Target, a bacterial cold-shock protein (residues written without a prefix): MPTGTVKWFNPEKGYGAINPDDGSAEVFVHHTSISASGFRNLDEGQAVEYDVTDGPKGPQAENVTSA

Starting antibody Fv (heavy chain H: and light chain L:, each numbered sequentially): VH: QVQLQESGPGLVKPSETLSLTCTVSGGSINIRNSGSGWIRQPPGKGLEWIGSIFHTGKTLYNPSLKSRVTISVDTSKNQFSLKMNSMTAADTAVYYCARHIFEVDDEEKTFTGYRFDYWGQGTLVTVSS VL: QSALTQPPSVSGAPGQRVAISCTGSSANIEYLDNVHWYQQLPRTAPKLLIYGDSKRPSGVPDRFSGSQSGTSASLVITGLQPEDEADYFCQSEDFPEDALVFGTGTKVTVL

Backbone model:
Amino acid sequence: MPTGTVKWFNPEKGYGAINPDDGSAEVFVHHTSISASGFRNLDEGQAVEYDVTDGPKGPQAENVTSA
Amino acid sequence: QVQLQESGPGLVKPSETLSLTCTVSGGSINIRNSGSGWIRQPPGKGLEWIGSIFHTGKTLYNPSLKSRVTISVDTSKNQFSLKMNSMTAADTAVYYCARHIFEVDDEEKTFTGYRFDYWGQGTLVTVSS
Amino acid sequence: QSALTQPPSVSGAPGQRVAISCTGSSANIEYLDNVHWYQQLPRTAPKLLIYGDSKRPSGVPDRFSGSQSGTSASLVITGLQPEDEADYFCQSEDFPEDALVFGTGTKVTVL
Repeated sequence: MPTGTVKWFNPEKGYGAINPDDGSAEVFVHHTSISASGFRNLDEGQAVEYDVTDGPKGPQAENVTSA
Repeated sequence: QVQLQESGPGLVKPSETLSLTCTVSGGSINIRNSGSGWIRQPPGKGLEWIGSIFHTGKTLYNPSLKSRVTISVDTSKNQFSLKMNSMTAADTAVYYCARHIFEVDDEEKTFTGYRFDYWGQGTLVTVSS
Repeated sequence: QSALTQPPSVSGAPGQRVAISCTGSSANIEYLDNVHWYQQLPRTAPKLLIYGDSKRPSGVPDRFSGSQSGTSASLVITGLQPEDEADYFCQSEDFPEDALVFGTGTKVTVL
């Protein structure tokens, strides 16, 4: 299960970027991919667990949860 | 200055396959954060995105057309292509090729989204028996 | 495929202000961020006019401005001129579908 740290998340736009722990390329995250009950937001520096898919912008996260 | 030019037949018979090529000059189609797309416009009507091939190699298509569309790229010729099967009169349109690009701004914490910054002049494709 | 809804036409006299709305469908509203606008003069290809909701490419006059709030975006033309008579399209992305989506188009008529 890939893990990383939230580089930034823009709550007004509903998207952000994750720095993978293994040093691989930055991963895009959209708020609809956050697996949380209630508020779908991430904090800068938050540790996360996620799946990775190939997106048009490059790597893209799915099923994002707090690690 | 980047320029795009569509080429291919202007007339296609019903049920046949449309094949168009877009030639890019004044720059490479293999640019980071970019994609190469096809858009069509029926006479007197709006714009419809057909599909794109992105710098990552991923292809994405308009869901309503996906079953009959293939987009490909030939980087050695700086060209990308559209094939659309099973053409009907409803597919009569001006077909545009276009480049799209997005930007990441880590300071503002935003993406600009994909925008079509360069367009070909368009080529009319008529589907008629 | 979902489309972004625009009024079919708007009109104004020279010097006036016109506004064009761009609205996501209530059944398919996934996002309406990073809205782009294109101007299409008669018998020509579309040209990028506004991107990222409100940014103007080099060469676009400042009488063109864009804004976005919630599921709606707007293009405003102030100081309307005869050469502004054209079709205008908004465009955005459908993130869940990974699709690029154009608006239905608005014809601007200068009276």

All structures and binding effects described here were computed, and none was measured.

## Candidate 1

Let's talk about H:F111S. In CDR-H3, H:F111 lay against the target's W8, Y15 and F28, and its backbone hydrogen-bonded to Y15. The replacement was predicted to hurt binding, so the starting design remained the template. No reliable pose emerged. Serine was probably too small and polar to cover that aromatic patch.

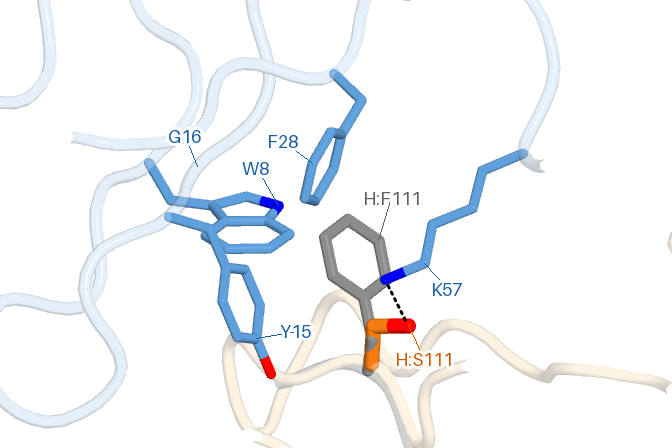
H:F111S near the target's W8, Y15 and F28, with the old side chain gray, the new one orange and target residues blue. Throughout, dashed lines are the polar contacts of just the one model drawn; only those that persist from model to model count as bonds in the text.

## Candidate 2

Next came H:N30S/H:K58R/L:D98N. H:N30 in CDR-H1 had no stable contact, H:K58 in CDR-H2 rested on D54 and G55 and hydrogen-bonded to the D54 backbone, and L:D98 in CDR-L3 grazed P56 and Q60. With these applied, binding was presumably enhanced, and this became the template.

H:R58 formed a salt bridge with D54, while H:S30 stayed free and L:N98 brushed D54 through P56. The pose shifted: H:R32 reached S24 and A25, H:F54 moved from P56 to D54, and H:L60 and H:F102 left P56 and K57, respectively. Both the bridge and the removal of an acid near D54 could have helped, but their contributions were not separated.

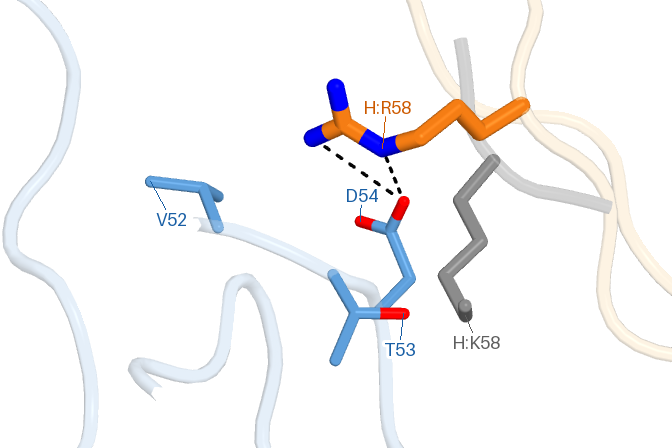
H:K58R near the target's V52, T53 and D54, with the old binder laid onto the new pose.

## Candidate 3

H:T110H changed a CDR-H3 threonine that sat against K13. Following this replacement, predicted binding was sharply reduced, and the template was kept. The complex could not be modelled with confidence. The larger ring may have crowded K13 or disturbed the loop between two contacting residues, H:K109 and H:F111.

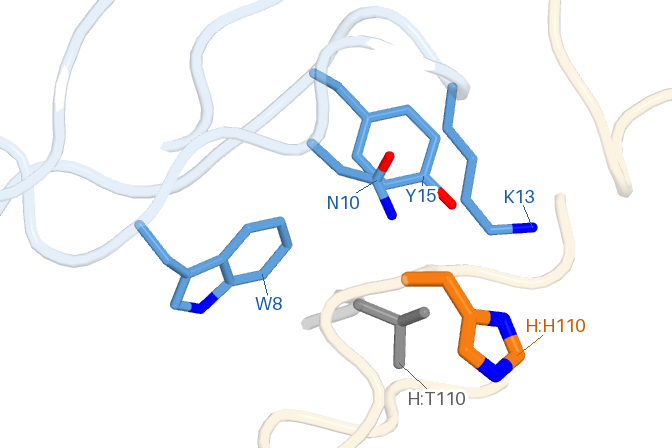
H:T110H near the target's W8, N10, K13 and Y15.

## Candidate 4

H:K109V replaced a CDR-H3 lysine that lay along W8 and N10, its backbone hydrogen-bonded to N10. This variant was predicted to bind far worse and was dropped. It had no dependable pose. A short, branched valine probably could not reproduce the way lysine's long, flexible chain rested on the tryptophan.

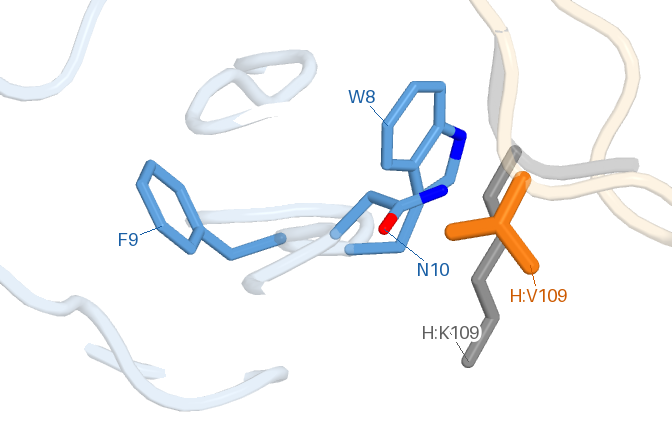
H:K109V near the target's W8, F9 and N10.

## Candidate 5

This candidate carried H:V104I/H:D106E/L:L100N. In CDR-H3, H:V104 touched W8 and E26, while H:D106 made a salt bridge with K7 and a hydrogen bond to W8. L:L100 in CDR-L3 leaned on P56. The prediction placed the trio far below the template, with no trustworthy pose. Lengthening two side chains beside W8 may have spoiled the fit, as may putting an amide against the proline, but no single replacement could be blamed.

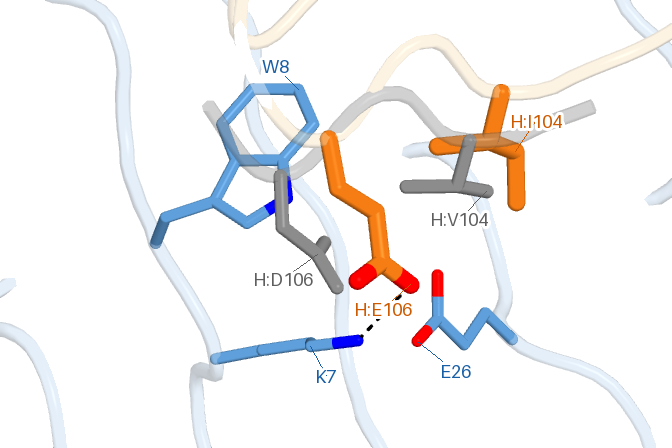
H:V104I/H:D106E near the target's K7, W8 and E26.

## Candidate 6

L:A99L enlarged a CDR-L3 alanine that only skimmed P56. Predicted affinity turned out lower, so the alanine stayed. The leucine found no lasting contact, and the pose slid toward the starting arrangement: H:F54 and H:L60 returned to P56, while H:R32 lost S24 and A25. The extra bulk may have acted indirectly, through the shape of the loop.

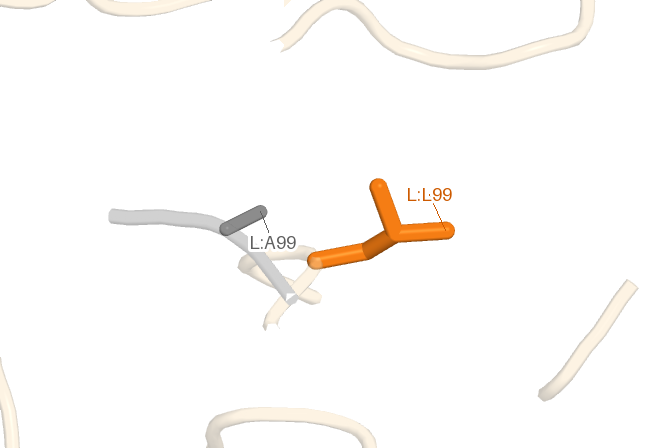
L:A99L, with no target residue close enough to be drawn.

## Candidate 7

Let's talk about H:K109F/H:F111E/L:E93R. H:K109 touched W8 and N10, and H:F111 now contacted A17, V27 and K57 as well as the aromatic patch. L:E93 in CDR-L3 sat against P56 and formed a salt bridge with K57. The combination was expected to hurt binding badly and was discarded. No convincing pose was found. A carboxylate on the aromatic patch and an arginine facing K57 were both plausible causes, though neither was tested alone.

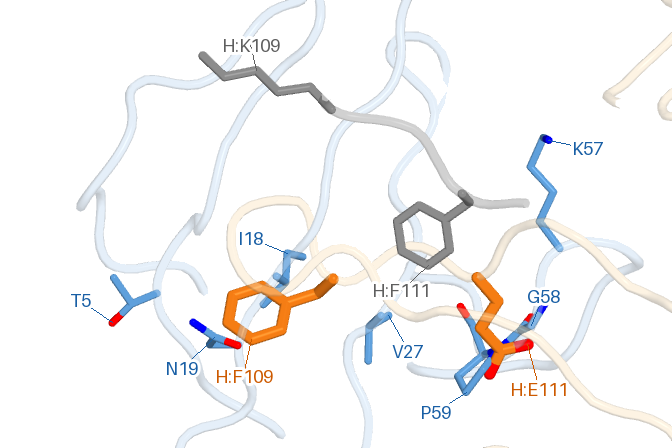
H:K109F/H:F111E laid onto the earlier design's pose, near target residues including V27, K57, G58 and P59.

## Candidate 8

H:R58E reversed the charge of the arginine paired with D54. With it applied, binding was presumably reduced, and the arginine was retained. The glutamate touched only G55. The pose shifted, restoring the starting contacts of H:F54, H:L60 and H:F102 but detaching H:R32 from S24 and A25. Trading attraction to D54 for repulsion was the likely cause.

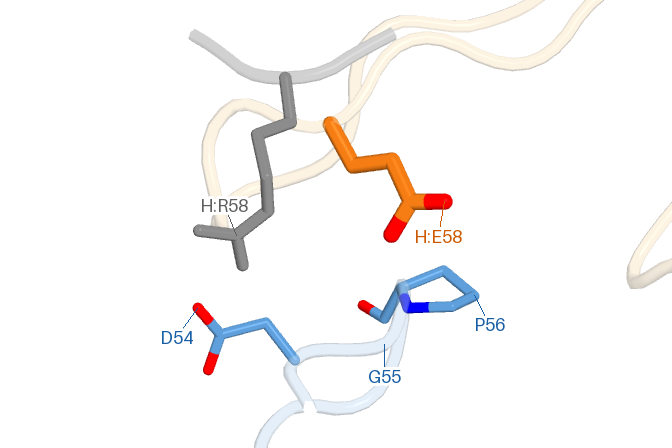
H:R58E near the target's D54, G55 and P56, with the old binder laid onto the new pose.

## Candidate 9

Next was H:R32L/H:K109Y/H:F111I. H:R32 in CDR-H1 touched S24 and A25 and hydrogen-bonded to the S24 backbone, while H:K109 and H:F111 covered W8 and its neighbors. Following these replacements, computed binding was greatly reduced, and the template stood. The pose was unresolved. Leucine could not supply arginine's side-chain hydrogen bond, and isoleucine lacked a flat aromatic face, but the loss could not be divided among the three.

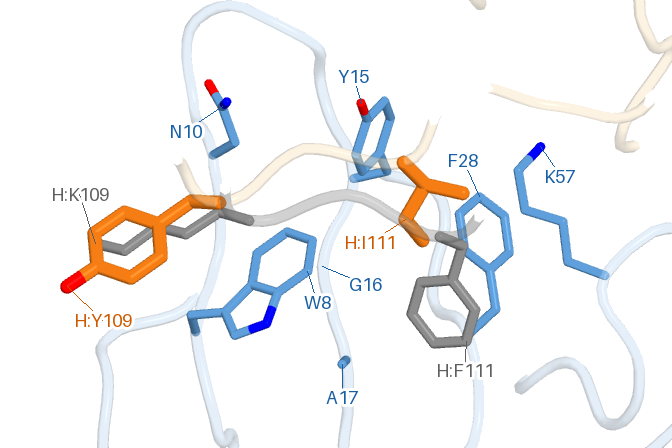
H:K109Y/H:F111I near target residues including W8, N10, Y15 and F28.

## Candidate 10

L:F95R replaced a CDR-L3 phenylalanine that rested on F28, H30 and Q60. The modelled interface bound better, making this the new template. The arginine still lay against F28 and H30 and added a hydrogen bond to H30. Elsewhere, L:N98 gained a hydrogen bond to the D54 backbone, L:D33 met Y15, and H:F102 took over from H:Y114 against K57. Arginine probably suited this edge of the aromatic patch because it could both lie against rings and donate hydrogen bonds.

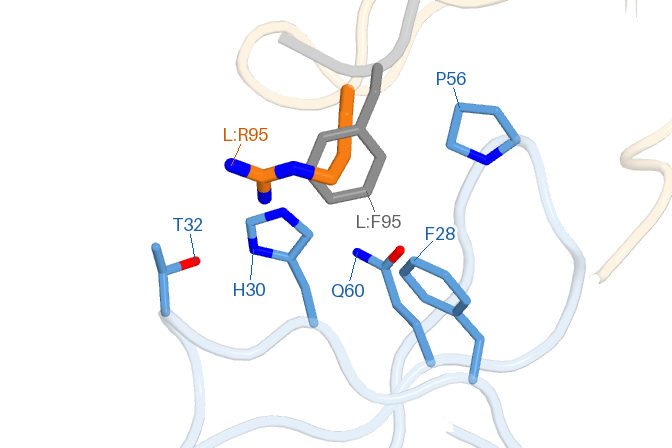
L:F95R near target residues including F28, H30 and Q60.

## Candidate 11

H:L60F changed a CDR-H2 leucine that touched only G55. The prediction put it far above the template, which it replaced. The ring spanned D54, G55 and P56, while H:F54 gained P59 and H:Y114 gained G55. H:F111 gave up V27 and its backbone bond to K57, and L:D33 lost a hydrogen bond to Y15. Glycine leaves the backbone exposed, so a broad ring probably covered this glycine-proline stretch better than leucine had.

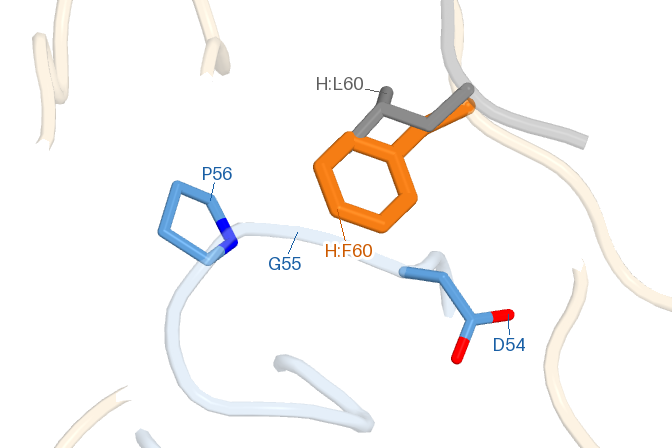
H:L60F near the target's D54, G55 and P56.

## Candidate 12

L:N98A removed an amide that now hydrogen-bonded to Q60 and the D54 backbone. Computed affinity came out lower, and the asparagine was kept. Alanine made only glancing contact with D54 and P56. The bond from L:R95 to H30 and the contact of H:Y114 with G55 also disappeared, suggesting that the amide had steadied nearby interactions as well as making its own.

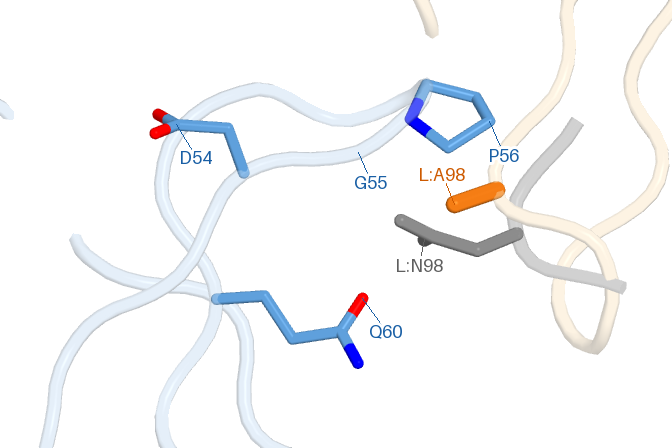
L:N98A near the target's D54, G55, P56 and Q60.

## Candidate 13

Let's talk about H:F60V/H:D106W/H:E108D. H:F60 covered D54 through P56, H:D106 bonded to K7 and W8, and H:E108 in CDR-H3 hardly reached N10. The set was predicted to weaken binding severely and was not carried forward. It gave no credible pose. Shrinking the ring on the glycine-proline stretch and swapping a salt bridge for a bulky indole could each have contributed.

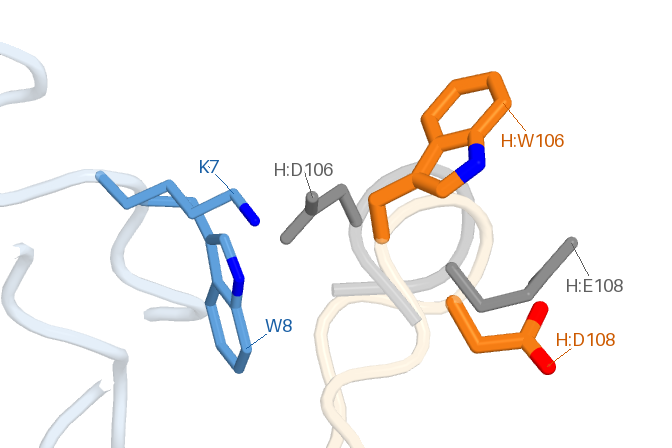
H:D106W/H:E108D near the target's K7 and W8.

## Candidate 14

H:D106M replaced only the aspartate, which bonded to K7 and W8 but also sat near the like-charged E26. With methionine there, binding was presumably much reduced, so the template was unchanged. The new side chain still touched K7 but made neither polar interaction, and H:Y114 lost G55. The salt bridge and hydrogen bond apparently outweighed any repulsion from E26.

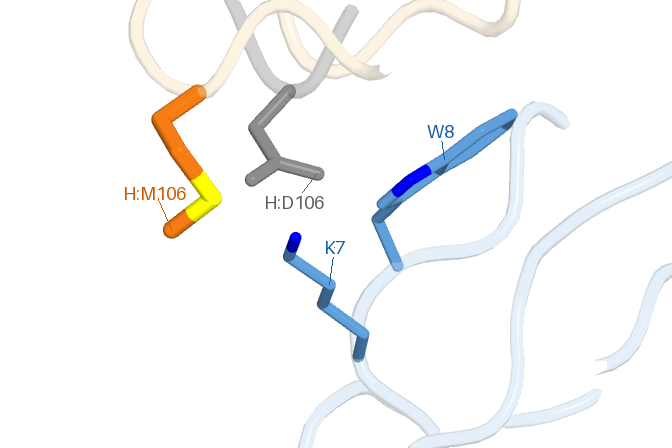
H:D106M near the target's K7 and W8.

## Candidate 15

This candidate combined H:D106Q/H:Y114M/L:R95N. H:D106 held K7 and W8, and L:R95 hydrogen-bonded to H30. H:Y114 in CDR-H3 covered G55, P56 and G58, with a backbone-to-backbone bond to P56. Following the replacements, predicted binding was strongly reduced, and the template was retained.

H:Q106 hydrogen-bonded to K7 and W8 without a salt bridge, H:M114 touched only P56, and L:N95 met F28 and H30 without a hydrogen bond. The pose shifted, giving H:K109 a salt bridge with E44 but pulling H:R32 off G23 through A25. Several losses probably added up.

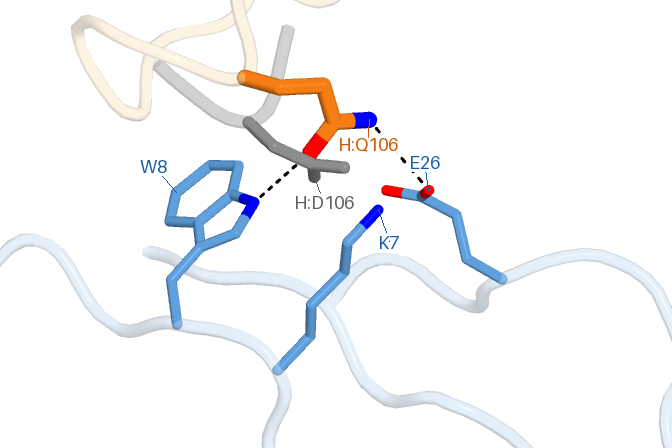
H:D106Q near the target's K7, W8 and E26.

## The overall best design

Candidate 11 was the best, carrying H:N30S/H:K58R/H:L60F/L:F95R/L:D98N. It had a confidently modelled interface and was predicted to bind far better than the starting design.

Its sequence: VH: QVQLQESGPGLVKPSETLSLTCTVSGGSISIRNSGSGWIRQPPGKGLEWIGSIFHTGRTFYNPSLKSRVTISVDTSKNQFSLKMNSMTAADTAVYYCARHIFEVDDEEKTFTGYRFDYWGQGTLVTVSS VL: QSALTQPPSVSGAPGQRVAISCTGSSANIEYLDNVHWYQQLPRTAPKLLIYGDSKRPSGVPDRFSGSQSGTSASLVITGLQPEDEADYFCQSEDRPENALVFGTGTKVTVL

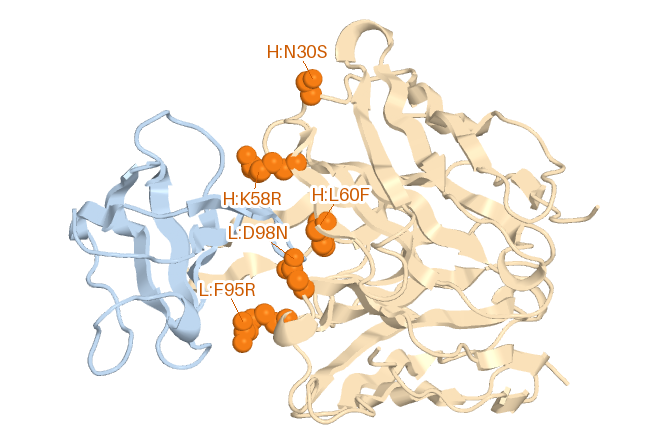
The whole final complex, with the target pale blue, the binder pale orange and side chains that differ from the start as orange spheres.

On the target's W8, Y15 and F28 patch, the predictions favored preserving CDR-H3: an aromatic ring at H:F111, a long flexible chain at H:K109, a small residue at H:T110 and a short acid at H:D106 facing K7. Every candidate that altered one of these fared worse, though many carried other replacements too.

Along the target's D54 to Q60 stretch, they favored a positive charge at H:R58, a broad ring at H:F60 and a hydrogen-bonding amide at L:N98. Beside H30, they preferred L:R95, which combined packing with a hydrogen bond. H:R32 at G23 through A25, H:Y114 at P56 and L:E93 at K57 also held the modelled interface, but were never changed alone.

The predictions argued against an acid facing D54, a hydrophobic replacement for K7's partner, a small polar residue on the aromatic patch and added bulk at H:T110 or L:A99.